Tuning an antibody Fv against a DUF4148 protein

The target is a DUF4148 domain-containing protein from Alphaproteobacteria. Its site spans helices and neighbouring loops, where aromatic side chains lie among basic and acidic ones.

Target sequence: MRVHNFCAALVTAAVLASGALPAGADEYFGSYVARLSPDDHRASDNYPLDNAAQVVRQDRANYHKFGVVDSEDDDDPWFGTAEARAQMQRMLERPGAIDGPTRQAIMNGTPLVEVQVYSRSLRVLLLR

Starting Fv: VH: EVTLKESGPALVKPTQTLTLTCTFSGFSLSEKFTAVGWIRQPPGKALEWLANILANDKKDYNPSLKNRLTISKDTSKNQVVLTMTNMDPVDTATYYCARITKKGLDVWGQGTMVTVSS VL: DIQMTQSPSSLSASVGDRVTITCLASEDIFNSLAWYQQKPGKAPKLLIYAASNLESGVPSRFSGSGSGTDYTLTISSLQPEDFATYYCQQDEEAEYTFGGGTKVEIK

Modelled complex:
């Protein structure tokens, strides 16, 4: 069971005097696992999606609008609103969020992925 | 053929609780990407969404009304029930239930007029 | 929640006219927009889903377009049976919101 509050507060990294940490450290909030099913590859029956970031966002839109629609899909506390999912897609479009092999697996199949959520970034890891 | 039909009282006194039942056929609330929602429309006014219930019993409520609304289902009877407490004359409206799919509110009931007056 | 601003609130047009109705969302809704037609005394009927897809049985003179926050319903050649009120509605969030409606009157 995940017991974790979504922390909306911007956390500025506290730097200890003995060792400087990178300013604005990217804090890990948690992750969720999802199967990017055929239904996640379409906005509707007749409207296919153009890129991997859109597919990942569509999975959360389908999940939060209709509940669990695939037994391999986790709940998440971060992406329940349209505004949060819009921000999600912008973060997923940044370099490094989805690497080339993972992007290819998403666009060409129905992979199982882990989406890792950080305070300033997202990462999508191919599980299988 | 998919159909939905609303039933309940046509007249409710202020402060009373309204209970509406949506009876549907031609689909099951256990189907993928399927839900049932309630929408109301005061005479001459715009449509206002009230609540949804999904197959997994996830419930979503209009936040301005959430303290007054309860939605439930009985999948074996193909029924969804909406309860709205503390009725007021401003709640006078036609109440609709509708099927929700990825297309949106794709099939609507005929609606039932509910008048709130003393 | 997402506010939907629909315009105009009413219009009058002649049979054969091209009619355009606009719907603005307060934030990106990713084409999760539906259009409904409601005739007096009747329940609403789905016309367009996912911004641009025509529901089965809806005449081809109806079309939807737009993206992001700006969406449009067009009736290419208005017919007498198109006298109705039209509503847009977003379903990107589970907390659905409707536009205020556009009443189309035939001259």
């Amino acid at each position: 069971m995940r017991v974790h509050n979504f922390c909306a507060a911007l956390v500025t990294a506290a730097v200890l005097a003995s060792g400087a940490l990178p300013a604005g450290a990217d804090e890990y909030f948690g992750s969720y696992v999802a199967r990017l099913s055929p239904d996640d590859h379409r906005a509707s029956d007749n409207y296919p999606l153009d890129n991997a970031a859109q597919v990942v966002r569509q999975d959360r839109a389908n999940y939060h609008k209709f509940g669990v629609v695939d037994s391999e899909d986790d709940d998440d506390p971060w992406f329940g609103t349209a505004e949060a999912r819009a921000q999600m897609q912008r973060m997923l479009e940044r370099p490094g969020a989805i690497d080339g092999p993972t992007r290819q697996a998403i666009m060409n199949g129905t992979p199982l992925v882990e989406v890792q959520v950080y305070s300033r970034s997202l990462r999508v890891l191919l599980l299988r | 053929e998919v159909t939905l039909k609303e039933s309940g009282p046509a007249l409710v006194k202020p402060t009373q609780t309204l209970t509406l039942t949506c009876t549907f056929s031609g689909f099951s609330l256990s189907e993928k990407f399927t839900a049932v929602g309630w929408i109301r429309q005061p005479p001459g006014k715009a449509l206002e969404w009230l609540a949804n219930i999904l197959a997994n019993d996830k419930k979503d409520y209009n936040p301005s009304l959430k303290n007054r609304l309860t939605i439930s289902k009985d999948t074996s009877k193909n029924q969804v029930v909406l309860t709205m407490t503390n009725m007021d004359p401003v709640d006078t409206a036609t109440y609709y239930c509708a099927r929700i799919t990825k297309k949106g509110l794709d099939v609507w009931g005929q609606g039932t007029m509910v008048t709130v007056s003393s | 929640d997402i506010q939907m601003t629909q315009s105009p609130s009413s219009l009058s047009a002649s049979v054969g006219d091209r009619v355009t109705i606009t719907c603005l969302a307060s934030e990106d809704i990713f084409n999760s927009l539906a259009w409904y037609q409601q005739k007096p005394g009747k329940a609403p009927k789905l016309l367009i889903y996912a911004a641009s897809n025509l529901e089965s049985g809806v005449p081809s003179r109806f079309s939807g377009s737009g993206s992001g926050t700006d969406y449009t319903l067009t009736i290419s050649s208005l017919q007498p049976e198109d006298f109705a009120t039209y509503y847009c509605q977003q379903d990107e969030e589970a907390e659905y919101t409707f536009g205020g409606g556009t009443k189309v009157e035939i001259k």

All structures and binding outcomes here come from computation, and none has been measured. Binder residues carry HC for the heavy chain or LC for the light chain, and unprefixed residues belong to the target. Numbering is sequential along each chain. Each round makes swaps on the template, the best design so far, and is compared with it.

Round 1 is HC K32S, in CDR-H1. The variant's predicted grip on the target neither tightens nor loosens. The lysine only grazes Asp39 and the serine only grazes Val69, so neither seems to contribute much. The template stays.

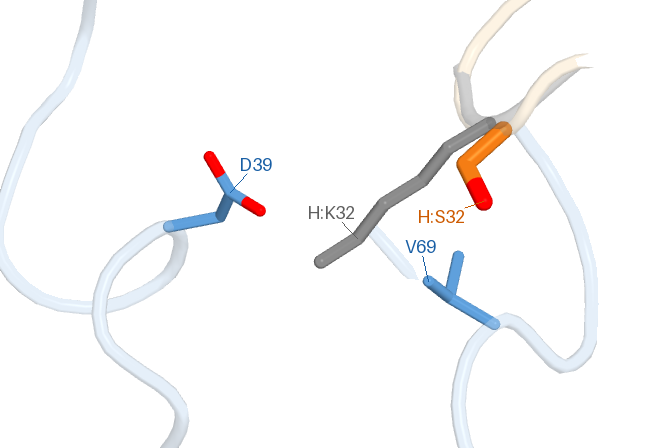
HC K32S beside Asp39 and Val69, with the old side chain gray, the new one orange and target residues blue. Dashes in these pictures mark polar contacts in a single prediction; only those that persist from model to model count as bonds in the text.

Round 2 combines HC K32S and HC F33Y in CDR-H1 with LC D91G and LC Y96D in CDR-L3. Together they make the Fv bind better in the model. LC Tyr96 has no stable contact, whereas LC Asp96 forms a salt bridge with Lys65. LC Gly91 keeps the aspartate's backbone hydrogen bond to that lysine, and LC Glu93 gains its own. HC Tyr33 retains the phenylalanine's packing against Asp39, Asn62 and Phe66 and adds Val69, while HC Ser32 remains peripheral.

Pairing Lys65 with an acid and extending the ring's coverage are both plausible benefits, but their shares cannot be separated. All four swaps enter the template.

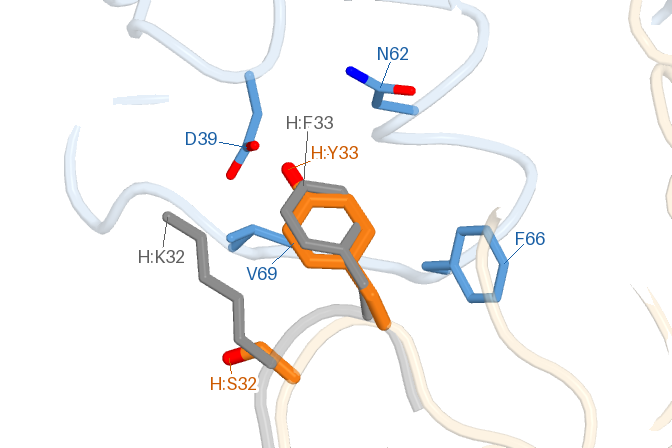
HC F33Y and HC K32S with target Asp39, Asn62, Phe66 and Val69.

Round 3 is LC Y49F, in the framework. With this swap, predicted affinity stays about where it is. The tyrosine brushes Ser44 and Asn46, and the phenylalanine settles against Ser44. The hydroxyl appears dispensable, but the template keeps tyrosine.

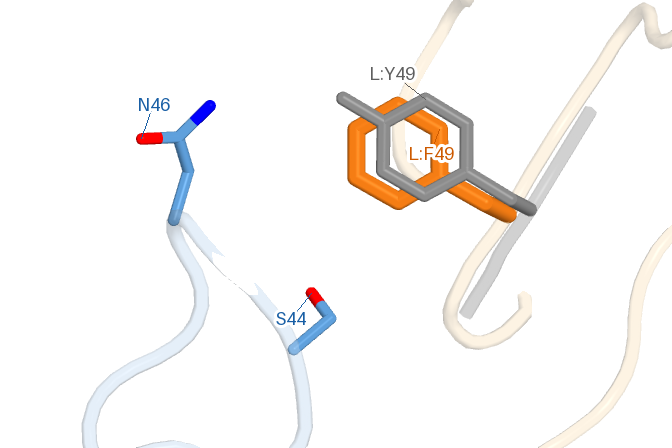
LC Y49F with target Ser44 and Asn46.

Round 4 is LC F30L, in CDR-L1. What it does to computed binding is weaken it greatly. The phenylalanine lies against Arg57 and Ala86, both in helices. The leucine variant cannot be placed reliably, so its contacts offer no explanation. A broad, flat ring may suit the arginine better than a branched chain does. The swap is dropped.

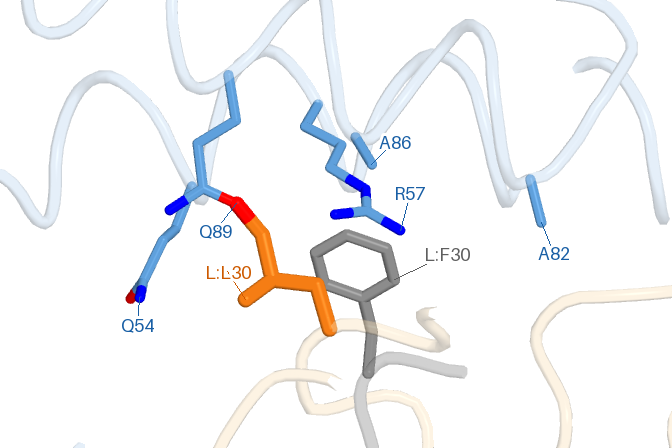
LC F30L with target Gln54, Arg57, Ala82, Ala86 and Gln89.

Round 5 pairs HC A55L with LC E93L. This variant is predicted to bind about as well as the template. Neither alanine nor leucine at HC 55, in CDR-H2, holds a contact. LC Glu93 rests on Ala82 and hydrogen-bonds to that residue's backbone and to Lys65, whereas the leucine merely skims Lys65, Ala82 and Arg85.

The pose also shifts. HC Tyr33 and HC Lys102 let go of Asp39, HC Lys102 pairs with Asp40, and HC Ile100 replaces it against Phe66. Gains may offset losses. Neither swap is kept.

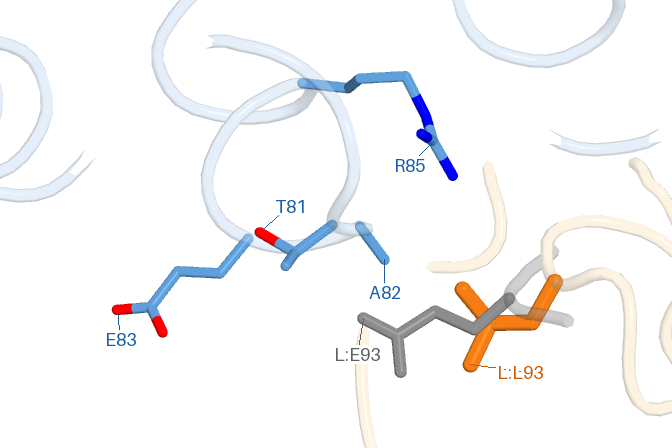
LC E93L with target Thr81, Ala82, Glu83 and Arg85.

Round 6 is LC Y49W. After this swap, the Fv is expected to bind much as before. The tyrosine's light touch on Ser44 and Asn46 gives way to no lasting contact, and LC Asn31 loses its hydrogen bond to Tyr47. This position seems to tolerate different aromatic rings, perhaps because little depends on it. The template is unchanged.

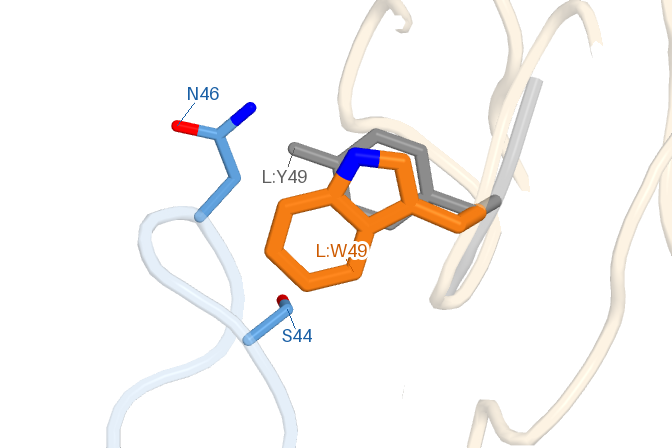
LC Y49W with target Ser44 and Asn46.

Round 7 joins LC E92Y and LC D96E, both in CDR-L3. The modelled grip loosens sharply. LC Glu92 forms salt bridges with Arg57 and Arg85. Tyrosine still hydrogen-bonds to them and sits against Ala61, Ala82 and Arg85, but brings no charge. LC Glu96 preserves the salt bridge to Lys65. Elsewhere, hydrogen bonds from LC Glu27 to Glu83 and from LC Asn31 to Tyr47 disappear. Lost charge pairing with the arginines is a likely cause, although the longer acid at LC 96 may contribute. Both swaps are discarded.

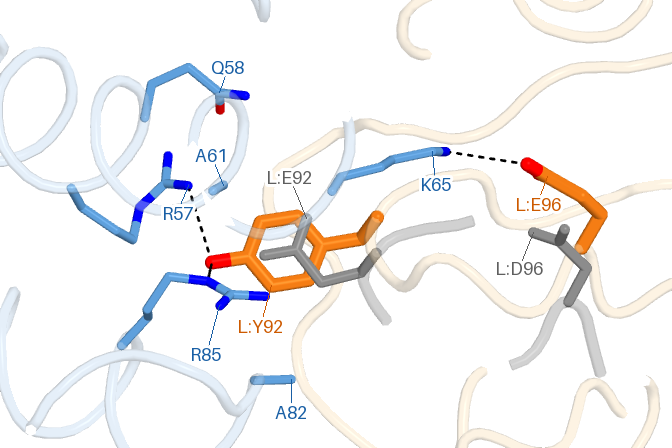
LC E92Y and LC D96E with target Arg57, Ala61, Lys65, Ala82 and Arg85.

Round 8 is LC E27V, in CDR-L1. It makes the Fv a better predicted binder. The glutamate hydrogen-bonds to the backbone of Glu83, but also brings negative charges close together. Valine simply rests against Glu83. Relief from repulsion probably outweighs the lost bond, even with the LC Glu93 backbone bond to Lys65 also gone. LC Val27 joins the template.

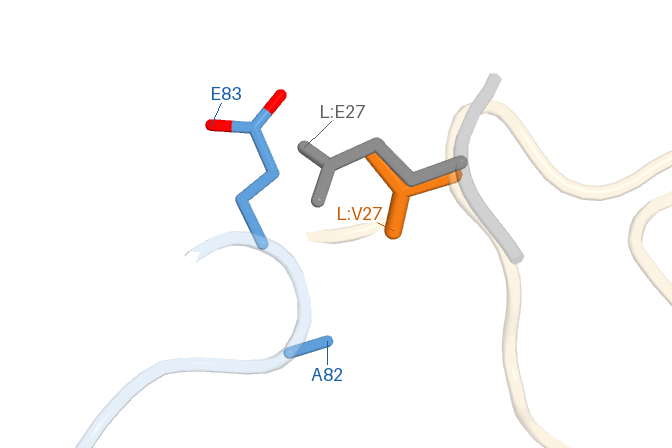
LC E27V with target Ala82 and Glu83.

Round 9 is LC N31I, in the same loop. With this swap, affinity is expected to increase. The asparagine touches Tyr47 and hydrogen-bonds to it, while isoleucine nestles against both Ala43 and Tyr47. A methyl group and an aromatic ring plausibly favor a nonpolar partner. Nearby, LC Phe30 trades Ala86 for Leu49 and Gln54, and LC Asp28 takes up Ala86. LC Ile31 is carried forward.

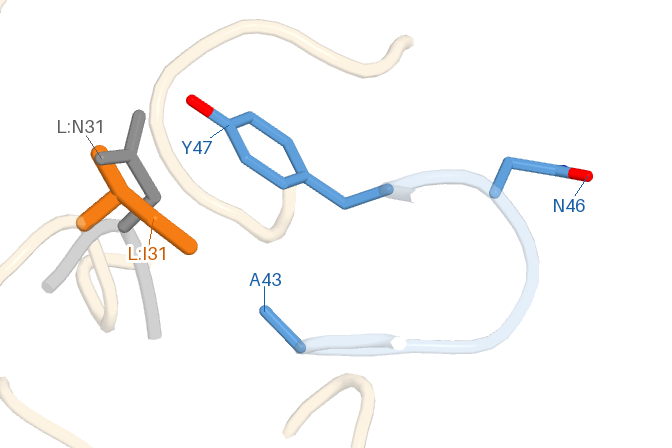
LC N31I with target Ala43, Asn46 and Tyr47.

Round 10 is the reversal LC V27E. Its predicted effect is to weaken binding severely. Valine's packing against Glu83 is replaced by like charges at close range, this time without the backbone hydrogen bond. A new salt bridge from LC Asp28 to Arg57 does not make up the loss, which supports the repulsion reading of round 8. The template keeps valine.

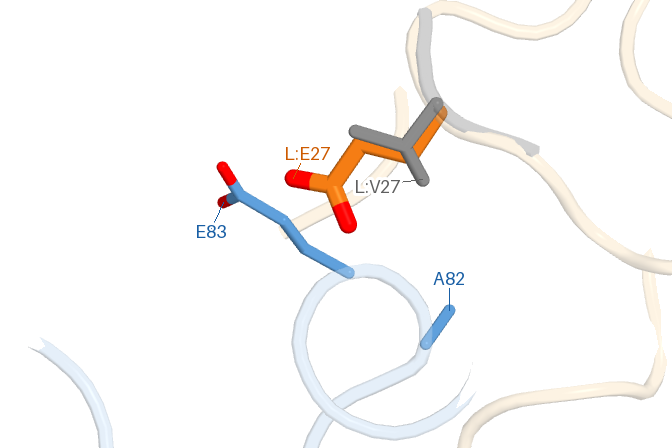
LC V27E with target Ala82 and Glu83.

Round 11 pairs HC Y33D with HC N56D. This variant is computed to bind far more loosely. HC Tyr33 covers Asp39, Asn62, Phe66 and Val69, whereas aspartate gives up that packing and sets a negative charge beside Asp39. In CDR-H2, HC Asn56 hydrogen-bonds to the Phe66 backbone, but its replacement only grazes Phe66, Gly67 and Val68. HC Lys102 does gain a salt bridge with Asp39. Lost packing, repulsion and the missing hydrogen bond could each matter. Neither swap is kept.

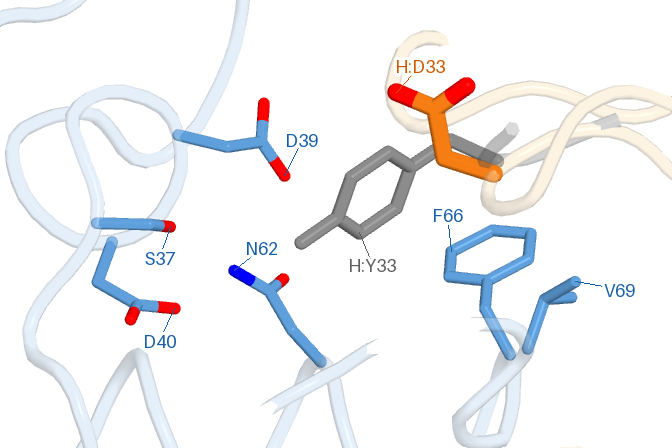
HC Y33D with target Asp39, Asp40, Asn62, Phe66 and Val69.

Round 12 is LC F30S. After this swap, the Fv is expected to bind much more weakly. The ring spans Leu49, Gln54 and Arg57, while serine reaches only Arg57. Heavy-chain contacts rearrange too, with HC Asn56 losing its bond to Phe66. Taken with the leucine result, this suggests a need for a large aromatic surface that hydrophobicity alone cannot meet. Phenylalanine stays.

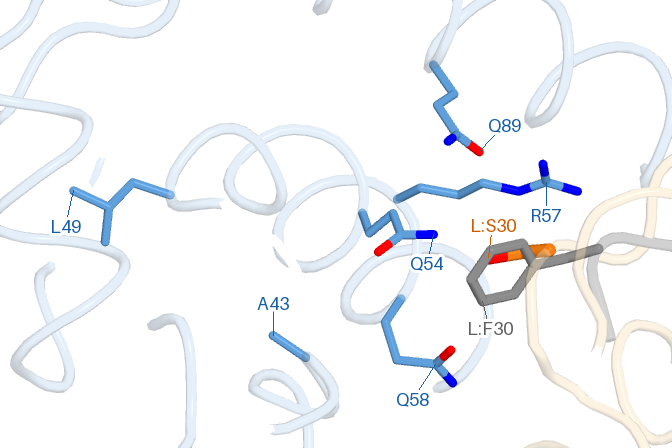
LC F30S with target Leu49, Gln54, Arg57 and Gln89.

Round 13 combines HC D60G, HC T101Q, LC E92T and LC E93D. The predicted grip loosens greatly. HC 60 makes no stable contact before or after, and HC 101 only brushes Phe66 either way. LC Thr92 keeps the glutamate's Ala82 packing and backbone bond to Arg85, but loses the salt bridges to Arg57 and Arg85. LC Asp93 stays by Thr81 and Ala82, adding a salt bridge to Arg85 and a backbone bond to Lys65. As in round 7, suspicion falls on the missing charge at LC 92, though neither round isolates it. The template stands.

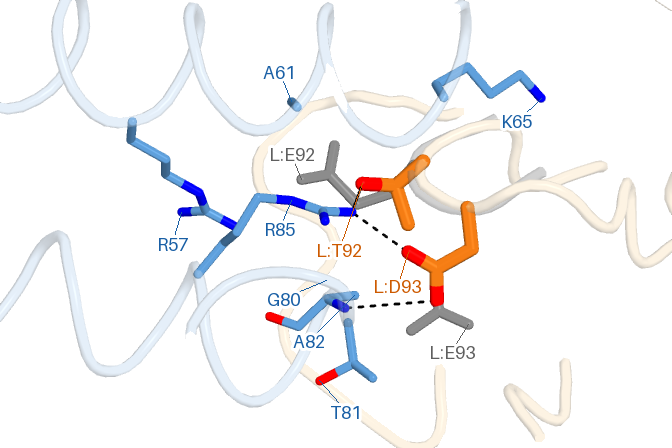
LC E93D and LC E92T with target Arg57, Lys65, Thr81, Ala82 and Arg85.

Round 14 pairs LC A50V with LC N53R, in CDR-L2. They make the Fv bind better in the prediction. The alanine meets only Tyr47, while valine also reaches Ala43 and Ser44. Arginine keeps the asparagine's hydrogen bond to the Asn46 backbone and moves its packing from Asn46 to Tyr47. HC Tyr33 shifts from Val69 to Val68, and HC Asn56 from the Phe66 backbone to that of Gly67. Fuller coverage of the Tyr47 loop may explain the gain, which belongs to the pair. Both swaps enter the template.

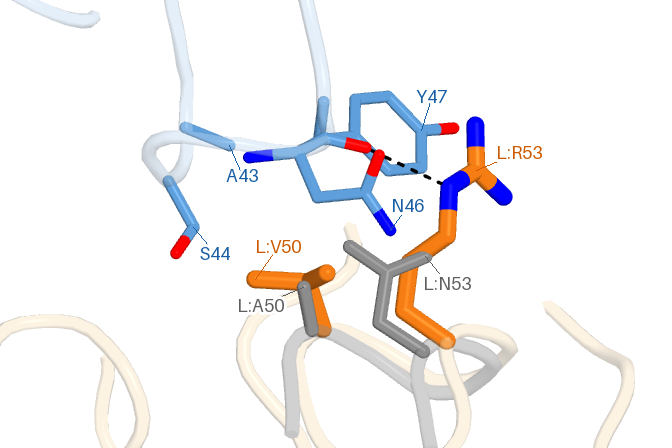
LC A50V and LC N53R with target Ala43, Ser44, Asn46 and Tyr47.

This template is the best design overall, carrying HC K32S and F33Y with LC E27V, N31I, A50V, N53R, D91G and Y96D. It is predicted to bind far better than the starting Fv, and its interface is modelled with confidence.

Final Fv: VH: EVTLKESGPALVKPTQTLTLTCTFSGFSLSESYTAVGWIRQPPGKALEWLANILANDKKDYNPSLKNRLTISKDTSKNQVVLTMTNMDPVDTATYYCARITKKGLDVWGQGTMVTVSS VL: DIQMTQSPSSLSASVGDRVTITCLASVDIFISLAWYQQKPGKAPKLLIYVASRLESGVPSRFSGSGSGTDYTLTISSLQPEDFATYYCQQGEEAEDTFGGGTKVEIK

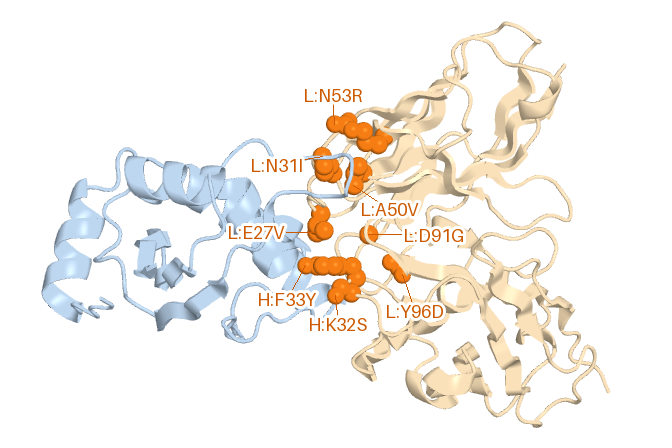
The whole final complex, with the target pale blue, the binder pale orange and side chains that differ from the start as orange spheres.

For this target, the predictions favor aromatic rings at LC 30, against Leu49, Gln54 and Arg57, and at HC 33, against Asp39, Asn62 and Phe66. HC Leu54, HC Asn56 and HC Lys102 support the latter patch with packing and hydrogen bonds to the target backbone. Acids are favored at LC 92, facing Arg57 and Arg85, and at LC 96, facing Lys65, although the evidence there and at HC 33 comes from combined swaps. The Tyr47 loop suits nonpolar isoleucine at LC 31, along with LC Val50 and LC Arg53 together, and Glu83 suits an uncharged valine at LC 27.

The swaps tried at HC 32 and LC 49 make little predicted difference on their own. The predictions argue against losing the ring at LC 30, neutralizing LC 92, or placing an acid beside Glu83 or, less certainly, Asp39.